The target is bL21, a protein of the large subunit of the bacterial ribosome. The binder is a 122-residue nanobody (VHH).

Target sequence: MYAIIKTGGKQIKVEEGQTVYIEKLAAEAGETVTFEDVLFVGGDNVKVGNPTVEGATVTAKVEKQGRAKKITVFRYKPKKNVHKKQGHRQPYTKVTIEKINA

Starting nanobody: QVQLQESGGGLVQAGGSLRLSCAASGNLSNVYSMGWYRQAPGKEREFVAGIDRYGTINYADSVKGRFTISRDNAKNTVYLQMNSLKPEDTAVYYCAVTLRISSRSGYREKYWGQGTQVTVSS

The predicted pose of the binder on its target:
């Protein structure tokens, strides 16, 4: 059984026991979070959201908060903003999927 | 916004018990969860216990079996019953409320209380 959830503006396929990296959540390591925006449940009993599957949730344990590998980000207008190069590391939350409640 | 007031901290002997309370006020229309966190001197803040809007309760492994979280929705108050206290439980305990900010992205924002000191002597 798997689910497609929406978090951080992205759609992510998840299975129970899977570890995934998502957009940063306001949560601490060891905390359990519940994803409420379940768009699809696949497997033996398929459920399709319109736009979400009513009553479906996915619970996950927060493993850590982190930041991705450093990248260089250029600002909007090249001429002025070229001189404002900034190192950027995308914040993320690492979670382990505990249960898909469909 | 949300205001949080913790109470119930203090000095207690090892093996003893304390009950913390956290009263929430302000705009609580989108509360996702309420929980307890703690910070010992020189350490980072860590999760202790939480209860979400679905009634799901979670504990840090270090307190499981000794601490119990509960909530009174009528009073917008969350409690932490702390039993079998150990010197290692000594910390400032913070209440936090998580609000659901954006349905599009699932973004949540956390609001913190000022903390209450718990000191467990041997």
């Amino acid at each position: 059984m798997y689910a497609i959830i929406k978090t951080g503006g992205k759609q992510i396929k998840v299975e129970e026991g899977q570890t995934v990296y998502i957009e940063k959540l306001a949560a601490e390591a060891g905390e359990t979070v519940t994803f409420e925006d379940v768009l699809f449940v696949g497997g033996d009993n398929v459920k399709v959201g319109n736009p979400t599957v009513e009553g479906a949730t996915v619970t996950a344990k927060v493993e850590k908060q982190g930041r991705a590998k450093k990248i260089t980000v250029f600002r909007y207008k090249p001429k002025k903003n070229v001189h404002k190069k900034q190192g950027h590391r995308q914040p993320y939350t690492k979670v382990t999927i505990e249960k898909i409640n469909a | 916004q949300v205001q949080l007031q913790e109470s119930g901290g203090g000095l207690v002997q090892a093996g003893g018990s304390l009950r913390l309370s956290c009263a929430a006020s302000g705009n609580l229309s989108n509360v996702y969860s309420m929980g307890w966190y703690r910070q010992a001197p020189g350490k980072e803040r860590e999760f202790v216990a939480g209860i979400d809007r679905y009634g799901t309760i979670n504990y840090a492994d270090s307190v499981k079996g000794r601490f119990t979280i509960s909530r009174d929705n009528a009073k917008n108050t969350v409690y932490l019953q702390m039993n079998s206290l150990k010197p290692e439980d000594t910390a400032v305990y913070y209440c936090a409320v998580t609000l659901r900010i954006s349905s599009r992205s699932g973004y949540r924002e956390k609001y913190w209380g000022q903390g209450t000191q718990v000191t467990v002597s041997s």

The site combines threonine-rich strands, including target T32, T34 and T57, with neighbouring loops. Target E28, E31, E36 and D37 make it acidic. Numbering runs sequentially along each chain, not by an antibody scheme, and residues not marked as the target's belong to the nanobody.

Every structure and binding outcome here is computed, not measured. Each variant is compared with its parent sequence, the best design up to that point.

## Variant 1: R108L

Does R108L retain, exceed or fall short of the starting design's predicted binding? It roughly retains it. In CDR3, R108 forms a salt bridge with target E36 and a hydrogen bond to the backbone of target T34. Leucine loses both and only grazes target A26. The contacts do not explain why this costs so little. The parent sequence stays.

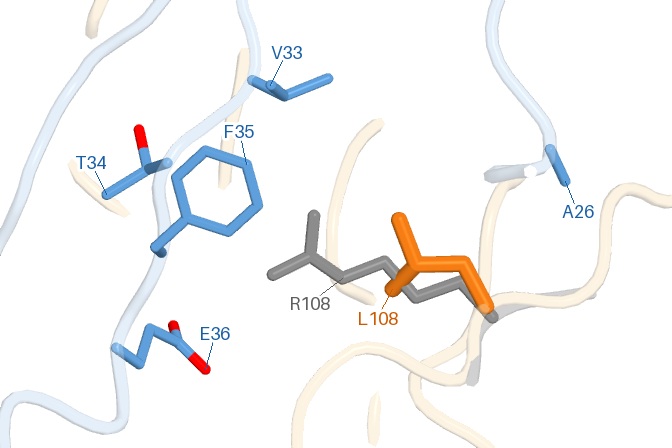
R108L beside target A26, T34 and E36, with the old side chain gray, the new one orange and target residues blue. Dashes in these pictures mark polar contacts in a single prediction; the description keeps to bonds found in a majority of the models.

## Variant 2: S105R

Is binding enhanced by S105R? No, it is predicted to be essentially unaltered. This CDR3 position trades a backbone hydrogen bond with target G8 for faint contact with target D37, while R100 loses its salt bridge to that aspartate. The added charge finds no firm partner and is not kept.

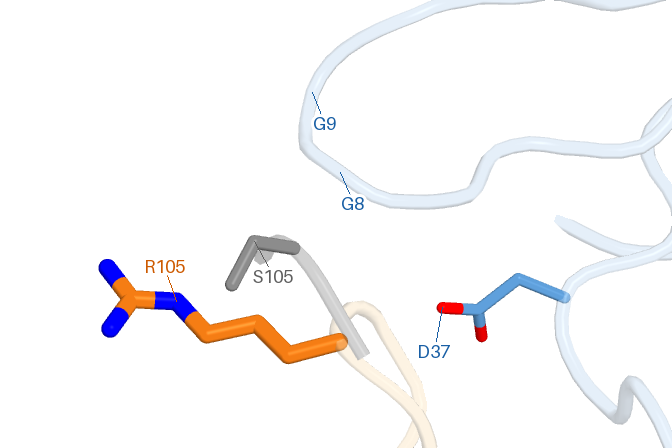
S105R with target G8, G9 and D37.

## Variant 3: S103K

Is S103K an upgrade? Yes, a predicted upgrade. S103 in CDR3 has no steady target contact, and lysine only brushes target D37. Longer-range attraction to the acidic surface may help, though no direct bond accounts for the gain. S103K joins the parent sequence.

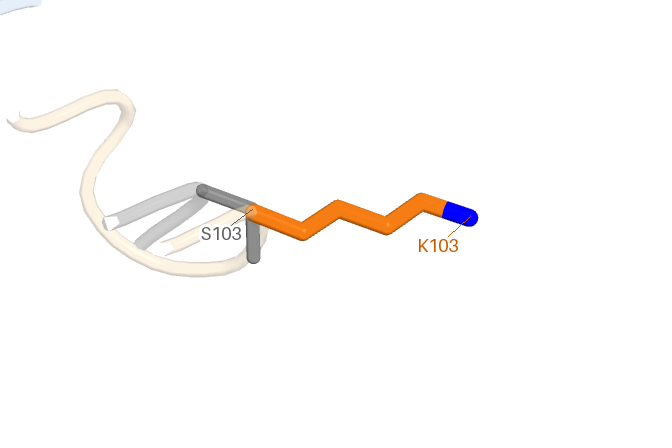
S103K, with no target residue near enough to be drawn.

## Variant 4: S105G/R108L

How does S105G/R108L stack up against the parent sequence? Far behind it in modelled binding. L108 again gives up the bonds to target T34 and E36, and position 105 shifts its light contact from target G8 and G9 to target D37. Y54 also loses contact with target T57. R108L was neutral in the starting design, so glycine may loosen a loop that has lost an anchor, but neither substitution is tested alone on this parent. Both are dropped.

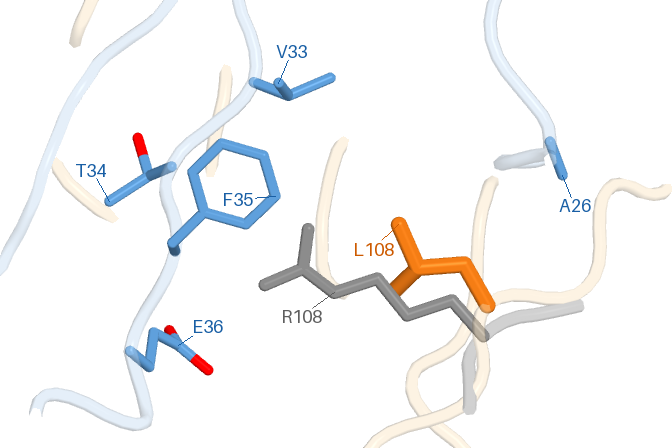
The R108L substitution of this pair, with target A26, T34 and E36.

## Variant 5: Y32R/R108G

Does Y32R/R108G improve binding? No, it makes predicted binding worse. In CDR1, R32 keeps tyrosine's hydrogen bond to the backbone of target T34 and adds a salt bridge to target E36, but no longer rests against the threonine. G108 loses its bonds to both residues. New CDR3 contacts with target G8 and D37 apparently do not compensate, and the pair is discarded.

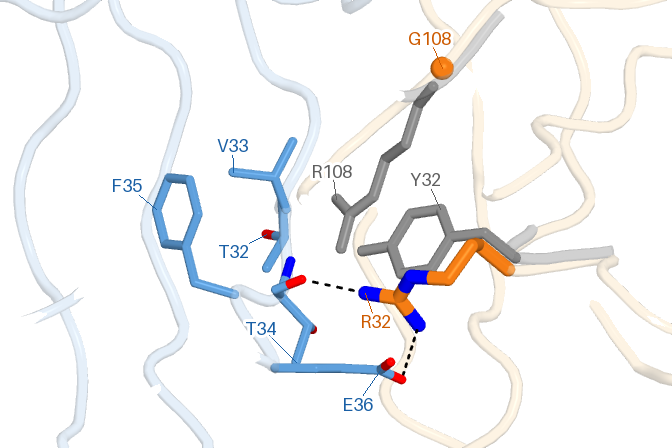
Y32R/R108G along target T32 through E36.

## Variant 6: R53K/Y54K

If R53K/Y54K were built, would it bind better than the parent sequence? Probably not; it is predicted to fall far short. In the parent's CDR2, R53 pairs with target E36, while Y54 hydrogen-bonds to that glutamate and lies against target T34, E36 and T57. The variant cannot be placed reliably on the target. Two flexible lysines plausibly lack the shape that arginine and a flat ring supply, and neither is kept.

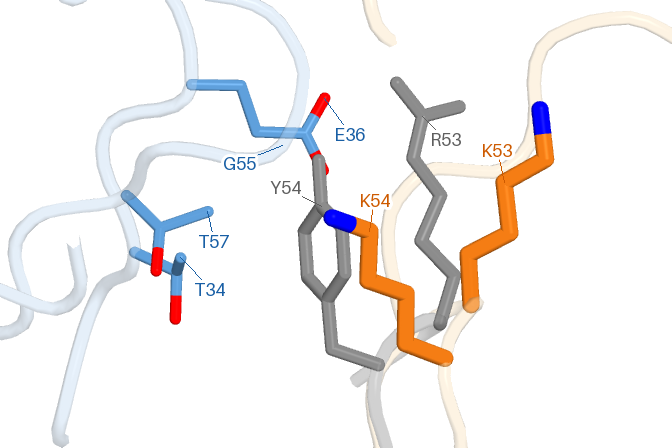
R53K/Y54K with target T34, E36 and T57.

## Variant 7: Y32F/K110R

Does Y32F/K110R match, exceed or fall short of the parent sequence? It falls short in computed binding. F32 keeps the ring contacts with target T34 and E36 but, lacking a hydroxyl, loses the hydrogen bond to the target backbone. In CDR3, R110 repeats lysine's contacts with target A26 and E31. The missing hydroxyl is the likelier cause, though the pair does not isolate it. The parent sequence stands.

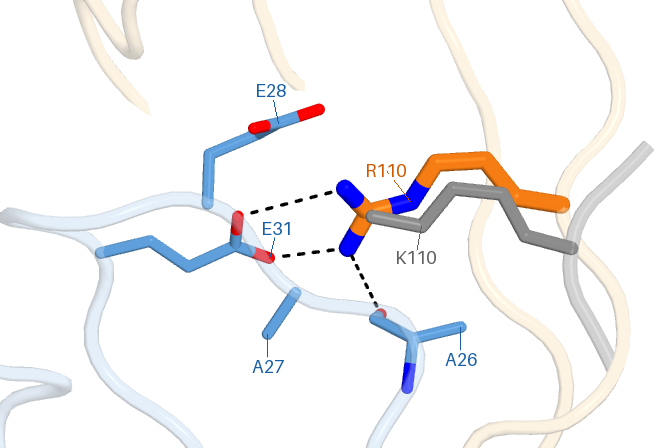
K110R with target A26, E28 and E31.

## Variant 8: S105Y

Is binding enhanced by S105Y? No, it is predicted to be greatly diminished. Where serine only skims target G8 and G9, Y105 makes backbone hydrogen bonds with both and settles against target G9. Elsewhere, R100 and Y107 gain packing, while Y32 loses its contact with target E36. These contacts do not explain so large a drop. Serine stays.

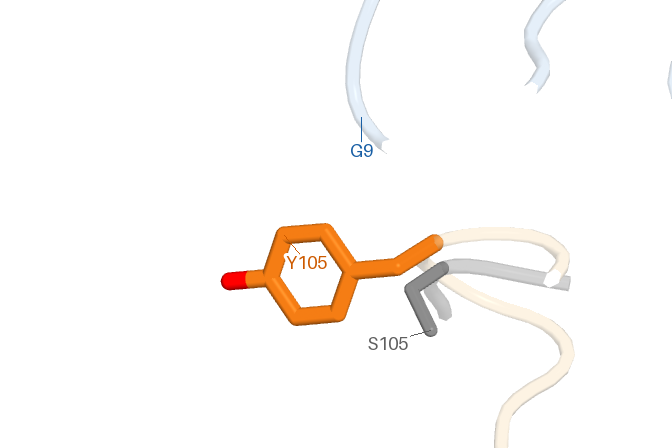
S105Y beside target G9.

## Variant 9: T56L/R100N

Is T56L/R100N an upgrade? Yes, the prediction makes it one. In CDR2, L56 lightly touches target T32, T34 and T59, where T56 had no lasting contact. In CDR3, N100 replaces salt bridges to target E36 and D37 with a hydrogen bond to target E36. Leucine may suit the threonine methyl groups, and asparagine may ease the crowding of positive charges around the glutamate. Neither can be credited alone, and both are carried forward.

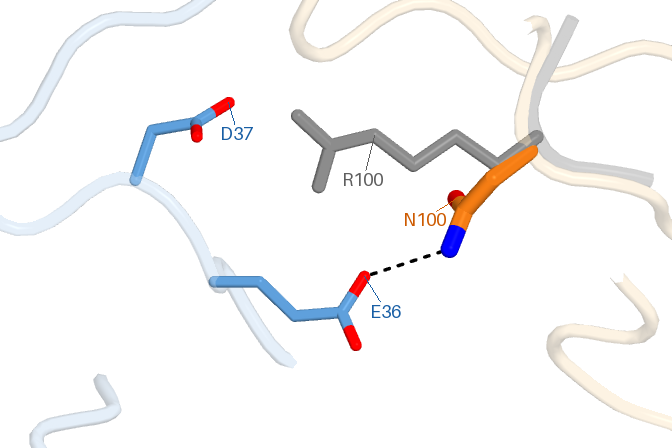
R100N with target E36 and D37.

## Variant 10: G106D

How does G106D compare with the parent sequence on binding? Roughly level, by prediction. This CDR3 position keeps its backbone hydrogen bond to target D37 and gains contact with target T7. However, the new carboxylate sits near that of target D37, so repulsion may cancel the benefit. The parent sequence is unchanged.

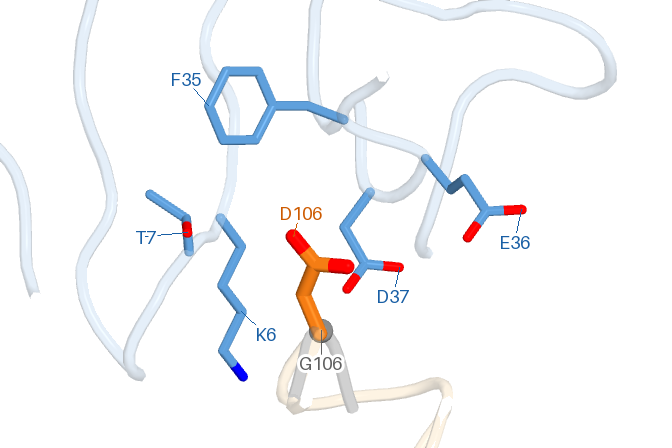
G106D with target K6, T7 and D37.

## Variant 11: R108Y

Does R108Y improve binding? No, modelled binding becomes far worse. R108 bonds to target T34 and E36, whereas the tyrosine variant has no dependable docked arrangement. Since leucine was tolerated earlier, lost charge is an incomplete explanation. The rigid ring may fit poorly, or R108 may matter more now that R100 is gone. Arginine stays.

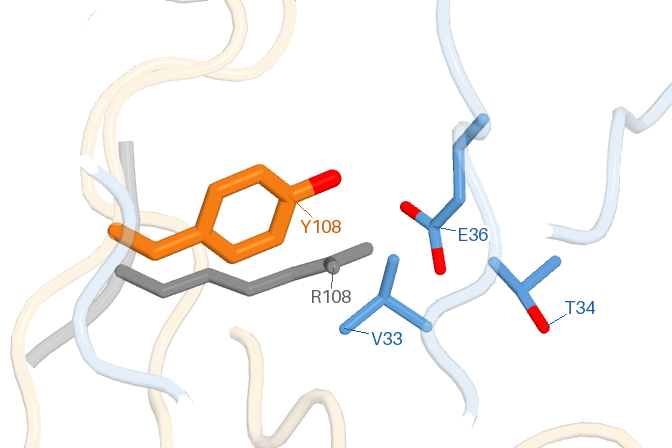
R108Y with target V33, T34 and E36.

## Variant 12: N100Y/K110R

Would N100Y/K110R, once built, beat the parent sequence? Probably not; it is expected to bind less well. Y100 keeps a hydrogen bond to target E36 and presses against it, while R110 adds a hydrogen bond to the backbone of target A26. However, R108 loses its salt bridge to target E36, suggesting that the ring disturbs a useful neighbour. The pair is not kept.

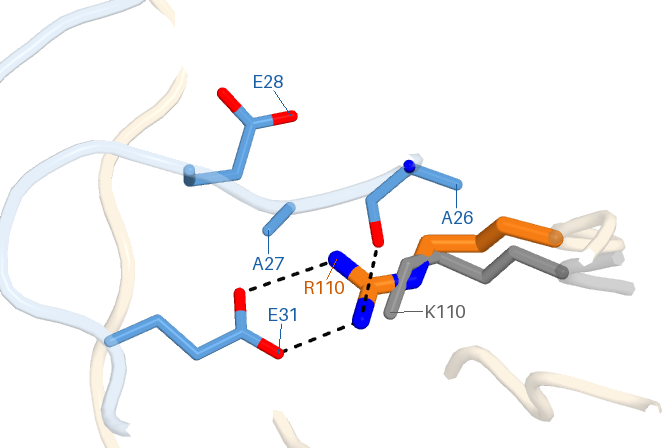
The K110R substitution of this pair, with target A26, E28 and E31.

## Variant 13: D52G/L56N

Does D52G/L56N retain, exceed or fall short of the parent's binding? It is predicted to fall far short. In the parent, D52 hydrogen-bonds to target T34 and L56 grazes the target's threonine patch. The variant's placement is too uncertain to read contacts from. Glycine removes the bonding side chain and may loosen CDR2, but the polar replacement for leucine could also contribute. Both are dropped.

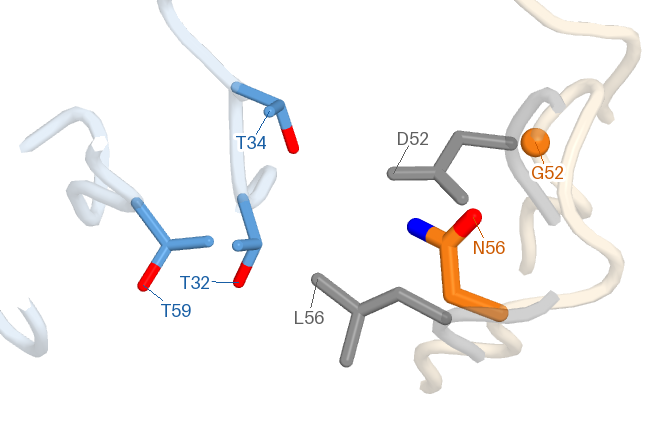
D52G/L56N with target T32, T34 and T59.

## Variant 14: Y32G/R108N

Is binding enhanced by Y32G/R108N? No, computed binding is sharply diminished. Y32 and R108 both hydrogen-bond to the backbone of target T34, and R108 also pairs with target E36. With both replaced, no convincing complex emerges, perhaps because glycine and asparagine cannot span the same distances. The parent sequence holds.

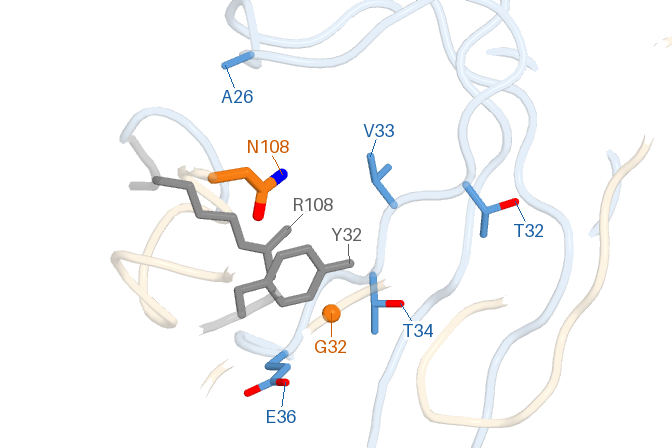
Y32G/R108N with target A26, T32, T34 and E36.

## Variant 15: G106D/K110R

Is G106D/K110R an upgrade? Yes, in predicted binding. R110 keeps the contact with target A26 and the salt bridge to target E31, and adds a hydrogen bond to that alanine's backbone. D106 again meets target T7 and D37, and now also hydrogen-bonds to the backbone of target G8 and G9.

G106D alone was neutral on this same parent, so K110R makes the difference here. Yet K110R also appeared in two losing pairs and is never tested alone, so its benefit may depend on D106. Both are carried forward.

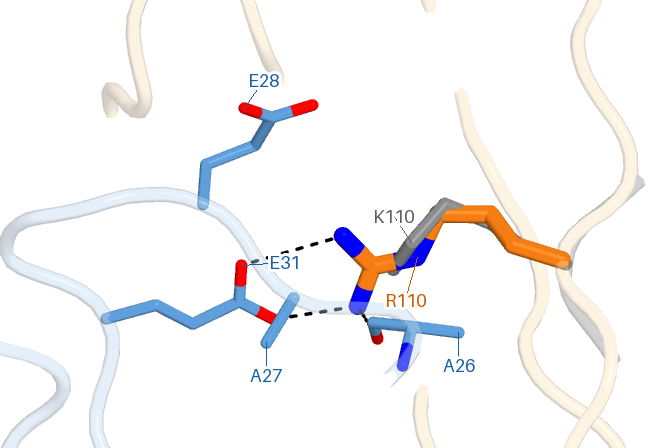
K110R near target A26, A27, E28 and E31.

## Variant 16: R108Y/R110K

How does R108Y/R110K stack up against the parent sequence? Far behind it in predicted binding. It replaces the arginine that holds target T34 and E36 and the one that holds target A26 and E31, and no trustworthy pose results. R108Y alone did similar damage, so it is probably the main cause. Neither substitution is kept.

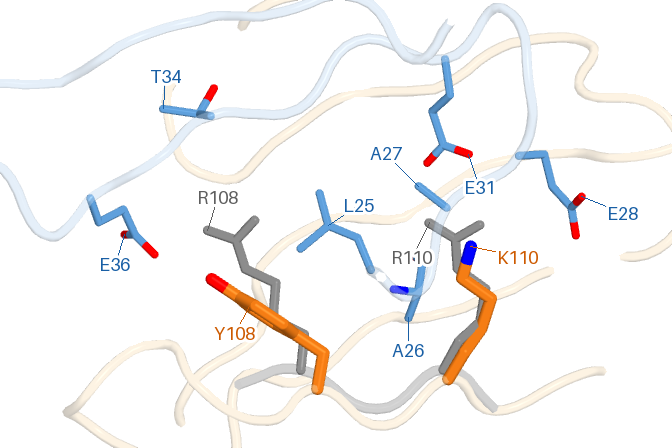
R108Y/R110K laid onto the parent's pose, with target A26, E31, T34 and E36.

## What the predictions favor

The best design is variant 15, which carries T56L/R100N/S103K/G106D/K110R. Its predicted binding is far better than the starting design's, although the modelled interface is only moderately confident.

Final nanobody: QVQLQESGGGLVQAGGSLRLSCAASGNLSNVYSMGWYRQAPGKEREFVAGIDRYGLINYADSVKGRFTISRDNAKNTVYLQMNSLKPEDTAVYYCAVTLNISKRSDYRERYWGQGTQVTVSS

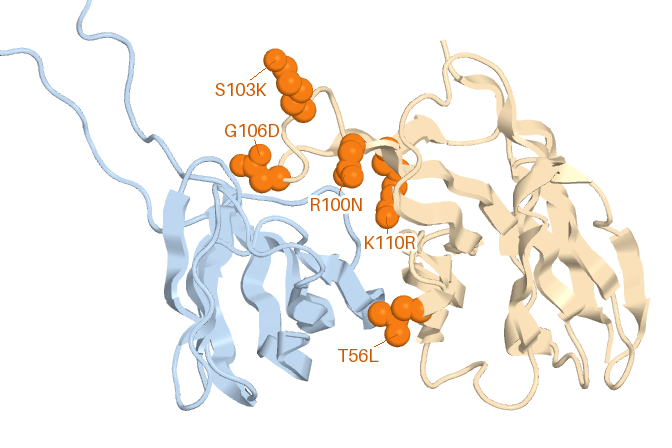
The final complex, with the target pale blue, the nanobody pale orange and side chains that differ from the start as orange spheres.

The predictions favor a hydrogen-bond network centred on target T34 and E36. Tyrosines at 32 and 54 supply both rings and hydroxyls, D52 and N100 provide short polar groups, and R53 and R108 provide long, positive side chains. Alongside, framework aromatics Y37 and F47 cover target E28, G30 and E31, and N58 bonds to target T32, though these positions are never varied.

Around that core, the predictions favor lysine at 103, leucine at 56 together with asparagine at 100, and aspartate at 106 together with arginine at 110. They disfavor tyrosine at 105 or 108, and the paired substitutions that remove Y32, D52 or R53 and Y54. Neither extra positive charge nor extra contacts guarantee a predicted gain on this acidic site, so the safer course is to build at its edges while preserving the bonds to target T34 and E36.